The target is a DUF4242 domain-containing protein from Actinomadura.

Target sequence: MPRYLVQRNFADGLFIPVDADGAKACLDVVEENAKHGVTWVHSYVSPDKSVSYCIYDGPSPAAIREAAQAANLPADQITEVSVLDPYFYH

Starting nanobody, numbered sequentially along the chain: EVQLVESGGGQVETGGSLRLSCQASGSIFNLILMAWFRQRPGKEREFVATIYLGSGTATYGSSVKGRFTISRDNAKSTVYLQMNSLKPEDTAVYYCYAKSIARASWGQGTQVTVSS

Predicted starting complex, target first:
Amino acid sequence: MPRYLVQRNFADGLFIPVDADGAKACLDVVEENAKHGVTWVHSYVSPDKSVSYCIYDGPSPAAIREAAQAANLPADQITEVSVLDPYFYH
Amino acid sequence: EVQLVESGGGQVETGGSLRLSCQASGSIFNLILMAWFRQRPGKEREFVATIYLGSGTATYGSSVKGRFTISRDNAKSTVYLQMNSLKPEDTAVYYCYAKSIARASWGQGTQVTVSS
């Protein structure tokens, strides 16, 4: 499964509270992504919440964009990537 | 996009009550909270109350705490603001606000006028 880095820009700020409300919102996005064959791996978020860098596994950039539209999330740049992990060198 | 439509504004005497409603429609997927703000004549928009749509946890601005209650009806995608013990200083345009993971939305506002 190809892996993608998705840059998302948030003019209104990314909001996912660390509580049951945020957990439900994340679960709903995961369920929506699954309809498009897209799997969320993890994300990095800027301190001011204006940008995220999300790692996804999915069949194509088009699938990533469709999943983002359905989840009402931006997908400003999508780049195919591979993993480099220090553990691979132990 | 999310569309927010406020209703329930009007004129009421000091000490009276009004109930505002705000219905959300459109892309309401991932809405996390809704809130009320108000803008008094000549003032900046100020926070009134917020409610988390999942948990129902509510918070209030200091000037309205104990007099106003925010509530939700998730089946109708609607939040309410019950305003009791109204004062002339509560006269304002009241705005509904909604925040999803990614986006914030504002209603067009409803006028509340509290006469002496």

All structures and binding effects described here are predicted by computation, not measured in a laboratory.

The first step, K99R in the binder's CDR3, scores above the starting design. Lys99 lies against the target's Phe15 and hydrogen-bonds to the backbone of Gly13. Arginine keeps both contacts and also bonds to the target's Asp12 backbone, probably because its broad guanidinium group can serve neighboring carbonyls at once. The binder's Asn30 also settles against the target's Ala25. This design becomes the incumbent, the one to beat.

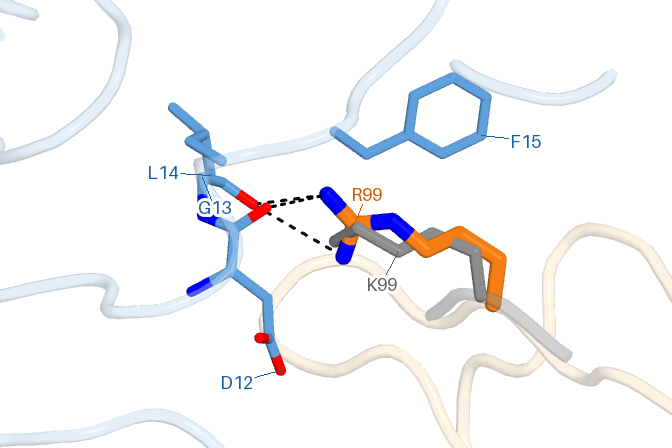
K99R beside target Asp12, Gly13, Leu14 and Phe15, with the old side chain gray, the new one orange and target residues blue. Here and below, any dashes link polar atoms that lie close in one sampled model; the discussion ignores those that don't recur across predictions.

Pairing I32R in CDR1 with L53H in CDR2 ranks worse than the incumbent. Arg32 forms salt bridges with the target's Asp21 and Asp28 but gives up isoleucine's contact with Pro17, while position 53 makes no lasting contact in either form. Meanwhile, the binder's Gly54 and Ser55 lose their hydrogen bonds to Asp21. The new salt bridges may come at the expense of that existing network.

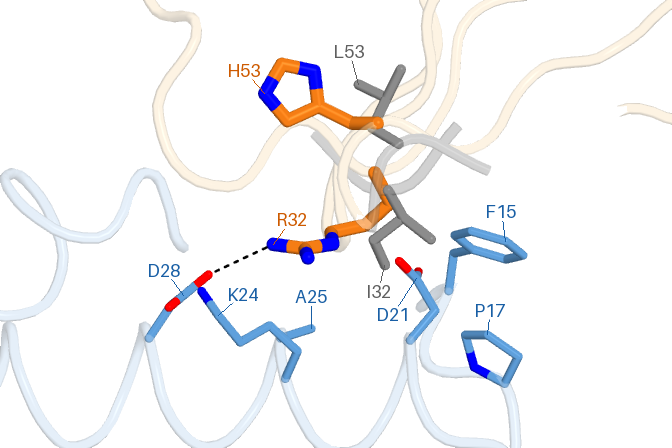
I32R and L53H, with target Phe15, Pro17, Asp21, Lys24, Ala25 and Asp28.

R99F on its own is computed to be strongly unfavorable. The variant cannot be placed reliably on the target, so it has no new contacts to read. A phenyl ring might seem a natural partner for the target's Phe15, but it cannot donate hydrogen bonds to the Asp12 and Gly13 backbone, which suggests that those bonds matter greatly.

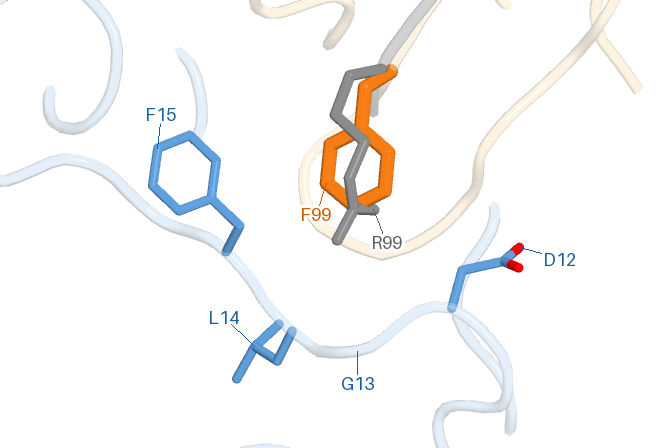
R99F, with target Asp12, Gly13, Leu14 and Phe15.

With N30S in CDR1, the score is essentially unchanged, and the incumbent stays. Asn30 rests on the target's Ala25, whereas the shorter serine only grazes Ala25, Asp28 and Val29. The asparagine contact therefore seems to contribute little.

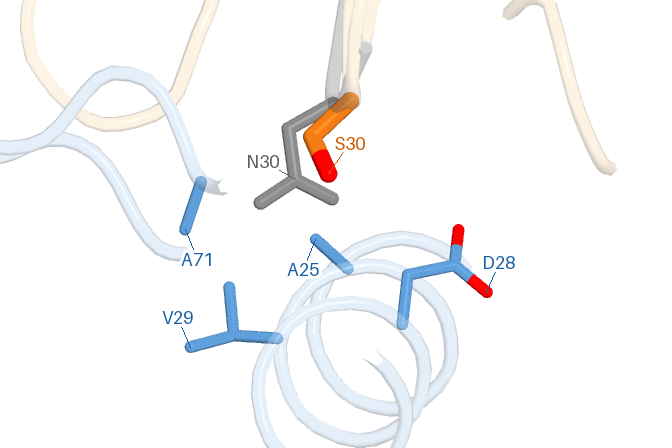
N30S, with target Ala25, Asp28, Val29 and Ala71.

The next step combines F29E with A102V and scores far below the incumbent. The binder's Phe29 covers the target's helical residues Asp28, Val29, Glu32 and Ala71, and glutamate holds on to none of them. Val102 still meets the target's Phe10, but the binder's Asn30 and Ile32 leave Ala25, and its Ile101 leaves Leu73. Trading an aromatic ring for a negative charge beside acidic residues is the likelier cause, although neither swap is tested alone.

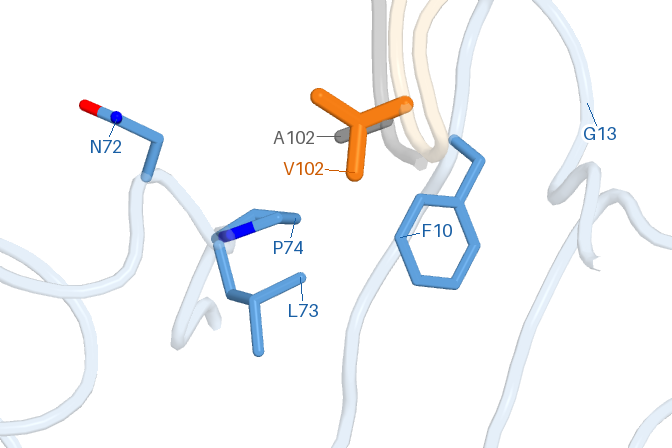
A102V, with target Phe10, Gly13, Asn72, Leu73 and Pro74.

Made together, N30Y, Y52R, R99G and S100I rank much worse, and no dependable binding arrangement emerges. The swaps alter all three CDRs, including the contacts of binder Asn30 with target Ala25 and binder Tyr52 with target Asp21. Glycine at 99 removes the side chain that bonds to the target's backbone. That would fit the R99F result, but the other swaps may share the blame.

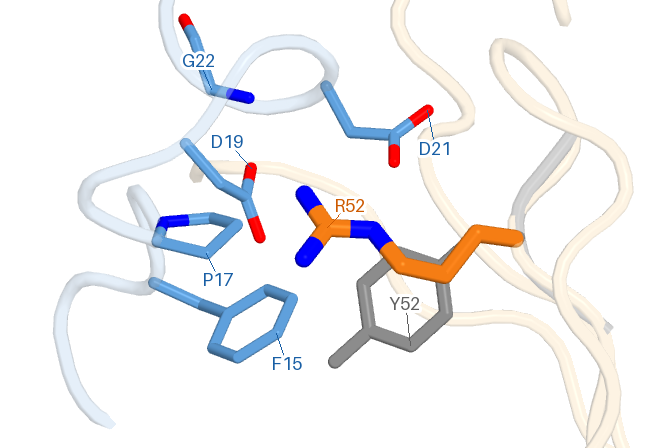
Y52R, with the variant laid onto the earlier design's pose near target Phe15, Pro17, Asp19, Asp21 and Gly22.

I28T in CDR1 scores about level with the incumbent and is not kept. Neither isoleucine nor threonine makes a persistent contact with the target, which probably explains why a polar replacement matters so little.

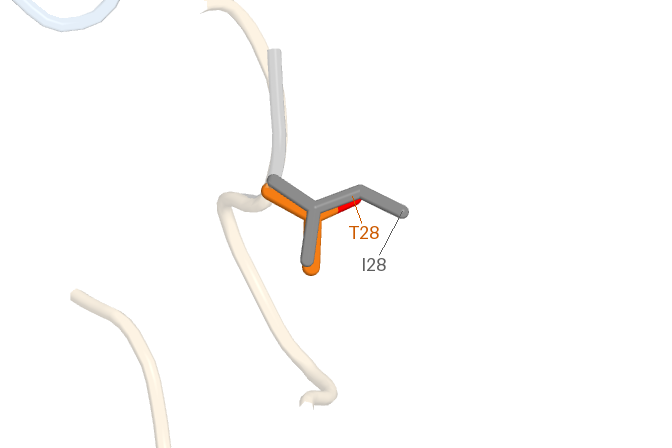
I28T, with no target residue close enough to be drawn.

A variant carrying S27E, N30R, Y52V and R99K is expected to be a much weaker binder. Glu27 only brushes the target's Asn72, as serine does, and Val52 keeps tyrosine's contact with Asp21. Arg30 trades the target's Ala25 for Ala71 and Asn72, bonding to the backbone of Ala70 and Ala71, while the binder's Phe29 loses Asp28, Glu32 and Ala71. Lys99 gives up the bond to the target's Asp12. Undoing the first step probably costs something, and displacing Phe29 may cost more.

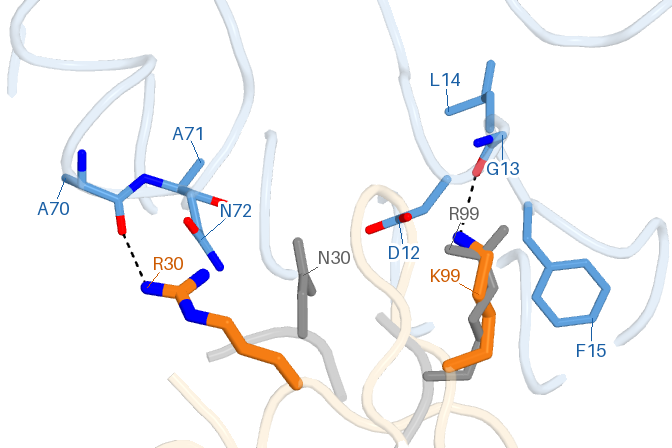
R99K and N30R, with target Asp12, Gly13, Leu14, Phe15, Ala70, Ala71 and Asn72.

L33V with S100Y is inferior by the score. Val33 in CDR1 still touches the target's Phe15, and Tyr100, despite its size, skims Phe15 and Asn72 just as serine does. The binder even gains hydrogen bonds from Ser27 and the Phe29 backbone to the target's Asn72, along with a contact between its Tyr52 and the target's Pro17. These contacts do not explain the decline.

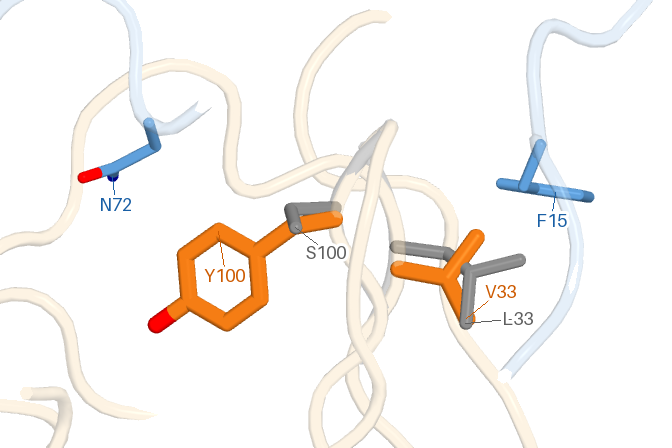
L33V and S100Y, with target Phe15 and Asn72.

Combining I32Y and A102L scores well below the incumbent and leaves the binder's placement uncertain. In the incumbent, Ile32 fits among the target's Phe15, Pro17 and Ala25, and Ala102 sits against the target's Phe10. Both swaps add bulk where the surfaces already meet, so crowding at either site is a plausible cause.

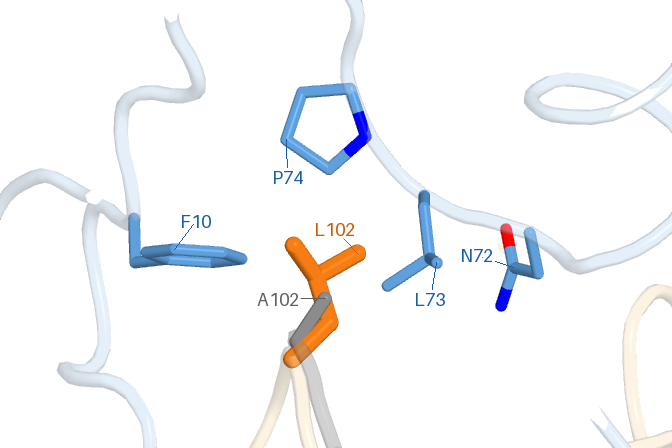
A102L, with target Phe10, Asn72, Leu73 and Pro74.

I32V together with Y52R makes no appreciable difference to the ranking, so the incumbent stands. The smaller Val32 keeps the target's Phe15 and Pro17 but no longer reaches Ala25. Arg52 adds contact with Pro17 and salt bridges to the target's Asp19 and Asp21. Elsewhere, the binder's Ile101 trades Ala25 for Phe15, and its Arg103 bonds to the target's Asn72. Gains and losses may cancel, and arginine at 52 appears tolerable in this setting.

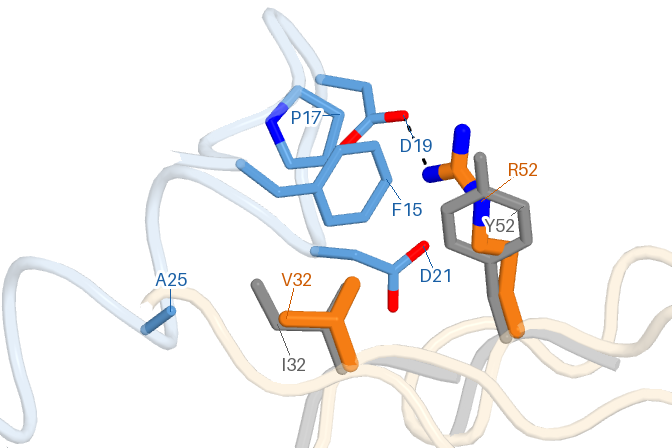
I32V and Y52R, with target Phe15, Pro17, Asp19, Asp21 and Ala25.

The CDR3 pair S100G and I101M is computed to be favorable. Met101 preserves the backbone-to-backbone hydrogen bond with the target's Phe15 and the contacts with Ile16, Ala25 and Leu73, and it also reaches Cys26 and Val29. Gly100 hardly meets the target. The binder's Phe29 gains a backbone bond to the target's Asn72, while its Ala104 loses some contact with Asp12. Long, flexible methionine probably fills this hydrophobic pocket better than branched isoleucine, though glycine may help the loop adjust. Both swaps enter the incumbent.

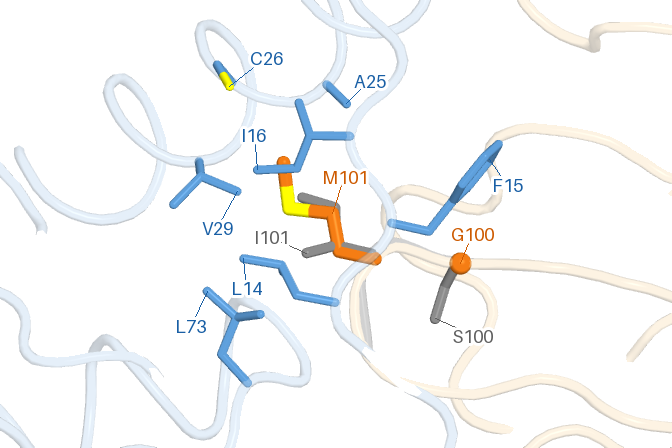
I101M and S100G, with target Leu14, Phe15, Ile16, Ala25, Cys26, Val29 and Leu73.

Against this new incumbent, N30S, I32L, T57G and R103S together rank far worse. Ser30 loses the contact and hydrogen bond that Asn30 now makes with the target's Ala25. Leu32 keeps isoleucine's partners and adds the target's Asp21, while positions 57 and 103 have little or no contact before or after. The binder's Met101 slips off the target's Leu73, and its Phe29 loses the bond to Asn72. Since N30S alone is neutral earlier on, the other swaps or their combination may be unsettling the fit.

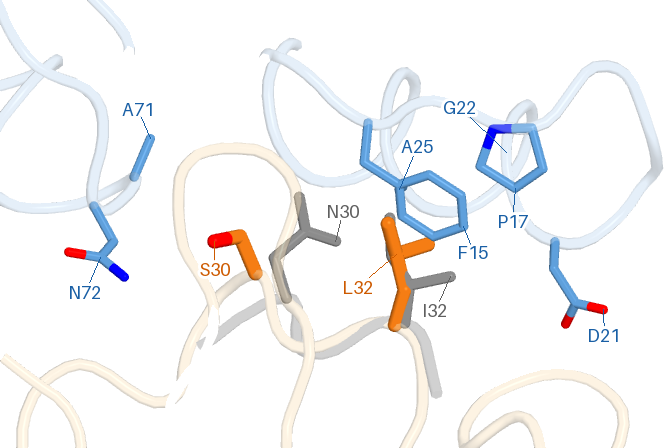
I32L and N30S, with target Phe15, Pro17, Asp21, Gly22, Ala25, Ala71 and Asn72.

A102G with A104T scores below the incumbent. Without its methyl group, binder position 102 makes only glancing contact with the target's Phe10. Thr104 keeps the backbone bond to the target's Asp12 and adds a side-chain bond and closer contact. However, the binder's Arg99 fits less closely against Asp12, and its Phe29 loses the bond to Asn72. Threonine's gains apparently fail to cover these losses.

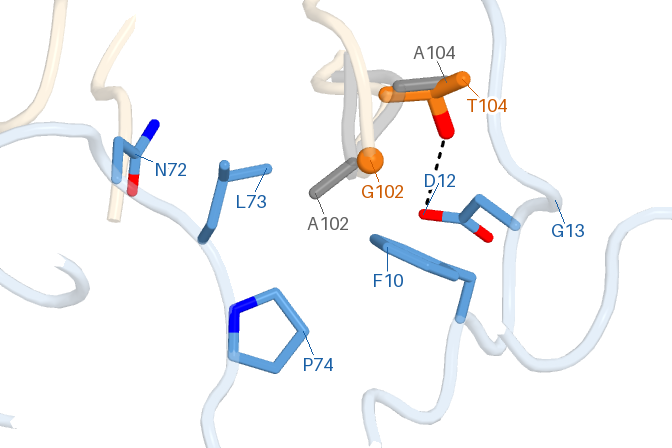
A102G and A104T, with target Phe10, Asp12, Gly13, Asn72, Leu73 and Pro74.

The score also falls when N30A is joined by G54R. Ala30 still touches the target's Ala25 but cannot hydrogen-bond to its backbone. Arg54 in CDR2 keeps glycine's backbone bond to the target's Asp21 and lies along Asp21 and Lys24 without forming a salt bridge. The binder's Met101 loses the target's Cys26 and Leu73. A looser pocket fit, or a positive charge next to Lys24, could account for the result.

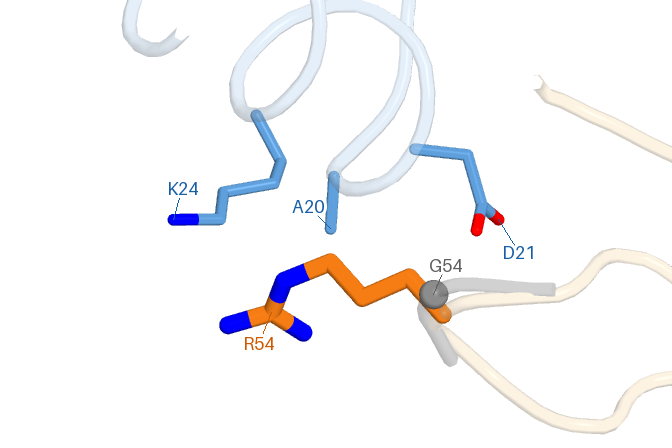
G54R, with target Ala20, Asp21 and Lys24.

A step combining I28K, G54F, A58T and A104G is superior by the score. Phe54 retains the backbone bond to the target's Asp21 and lays its ring over Ala20, Asp21 and Lys24, covering helix surface that glycine leaves bare. Lys28 and Thr58 make no sustained target contact, and Gly104 keeps the backbone bond to the target's Asp12. The binder's Arg103 gains a bond to the target's Asn72 as Phe29 loses its own, and Arg99 loses some contact with Asp12. The uncharged ring at 54 is the most plausible source of the gain, but it is not tested alone. All four swaps are carried forward.

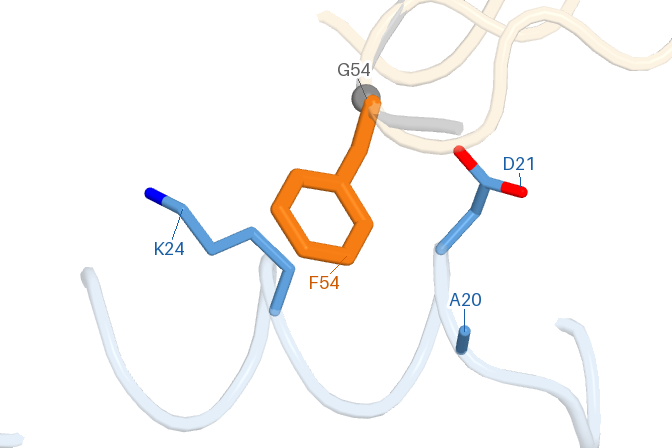
G54F, with target Ala20, Asp21 and Lys24.

N30D, Y52F, R99P and R103Q together score far below the incumbent, with no trustworthy model of the complex. Proline cannot replace Arg99's bonds to the target's backbone and may distort CDR3, in line with the other poor results for uncharged residues at 99. Asp30 could also bring negative charge near the target's Asp28, and the swaps at 52 and 103 alter residues that meet the target's Asp21 and Asn72. Their separate effects cannot be told apart.

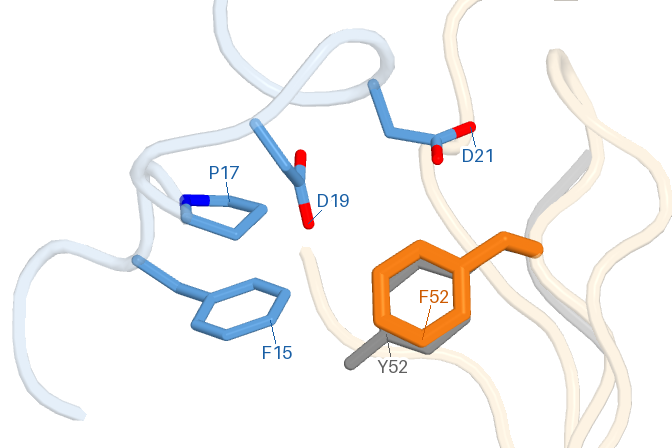
Y52F, with the variant laid onto the earlier design's pose near target Phe15, Pro17, Asp19 and Asp21.

The best design overall carries I28K, G54F, A58T, K99R, S100G, I101M and A104G. It ranks far better than the start, and its interface is predicted with confidence.

Final sequence: EVQLVESGGGQVETGGSLRLSCQASGSKFNLILMAWFRQRPGKEREFVATIYLFSGTTTYGSSVKGRFTISRDNAKSTVYLQMNSLKPEDTAVYYCYARGMARGSWGQGTQVTVSS

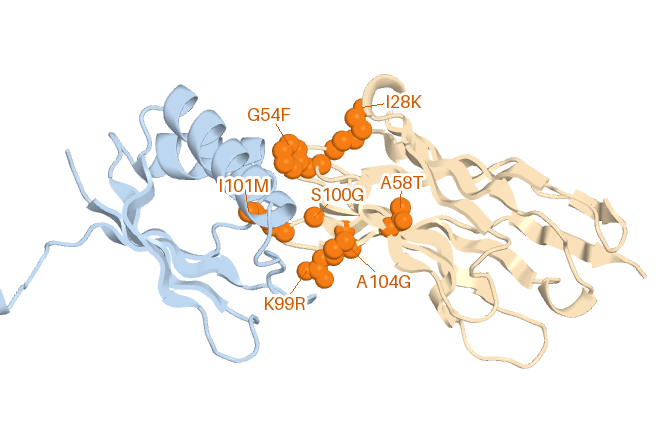
The whole final complex, with the target pale blue, the binder pale orange and the side chains that differ from the start as orange spheres.

For this target, the predictions favor a CDR3 that bonds to the loop from Asp12 to Phe15 and fills the neighboring hydrophobic pocket. Arginine at binder position 99 has the firmest support, since it outranks lysine in a single swap. Methionine at 101, alongside glycine at 100, suits the pocket lined by the target's Ile16, Ala25, Cys26, Val29 and Leu73. Alanine at 102 appears to be a good size for the target's Phe10, and the backbone at 104 bonds to Asp12.

In CDR1, the predictions favor the aromatic Phe29 against the target's helices, with the medium-sized aliphatic Ile32 and Leu33 around the target's Phe15. In CDR2, they favor keeping the hydrogen bonds from positions 54 and 55 to the target's Asp21, probably helped by a phenyl ring at 54. Binder position 28 seems permissive, and position 30 accepts at least serine.

The clearest thing to avoid is losing the hydrogen-bond donor at 99. On the weaker evidence of combined swaps, the predictions also disfavor an acid at 29 and added bulk at 32 or 102. New salt bridges and hydrogen bonds do not reliably raise the score, especially when established contacts are lost along the way.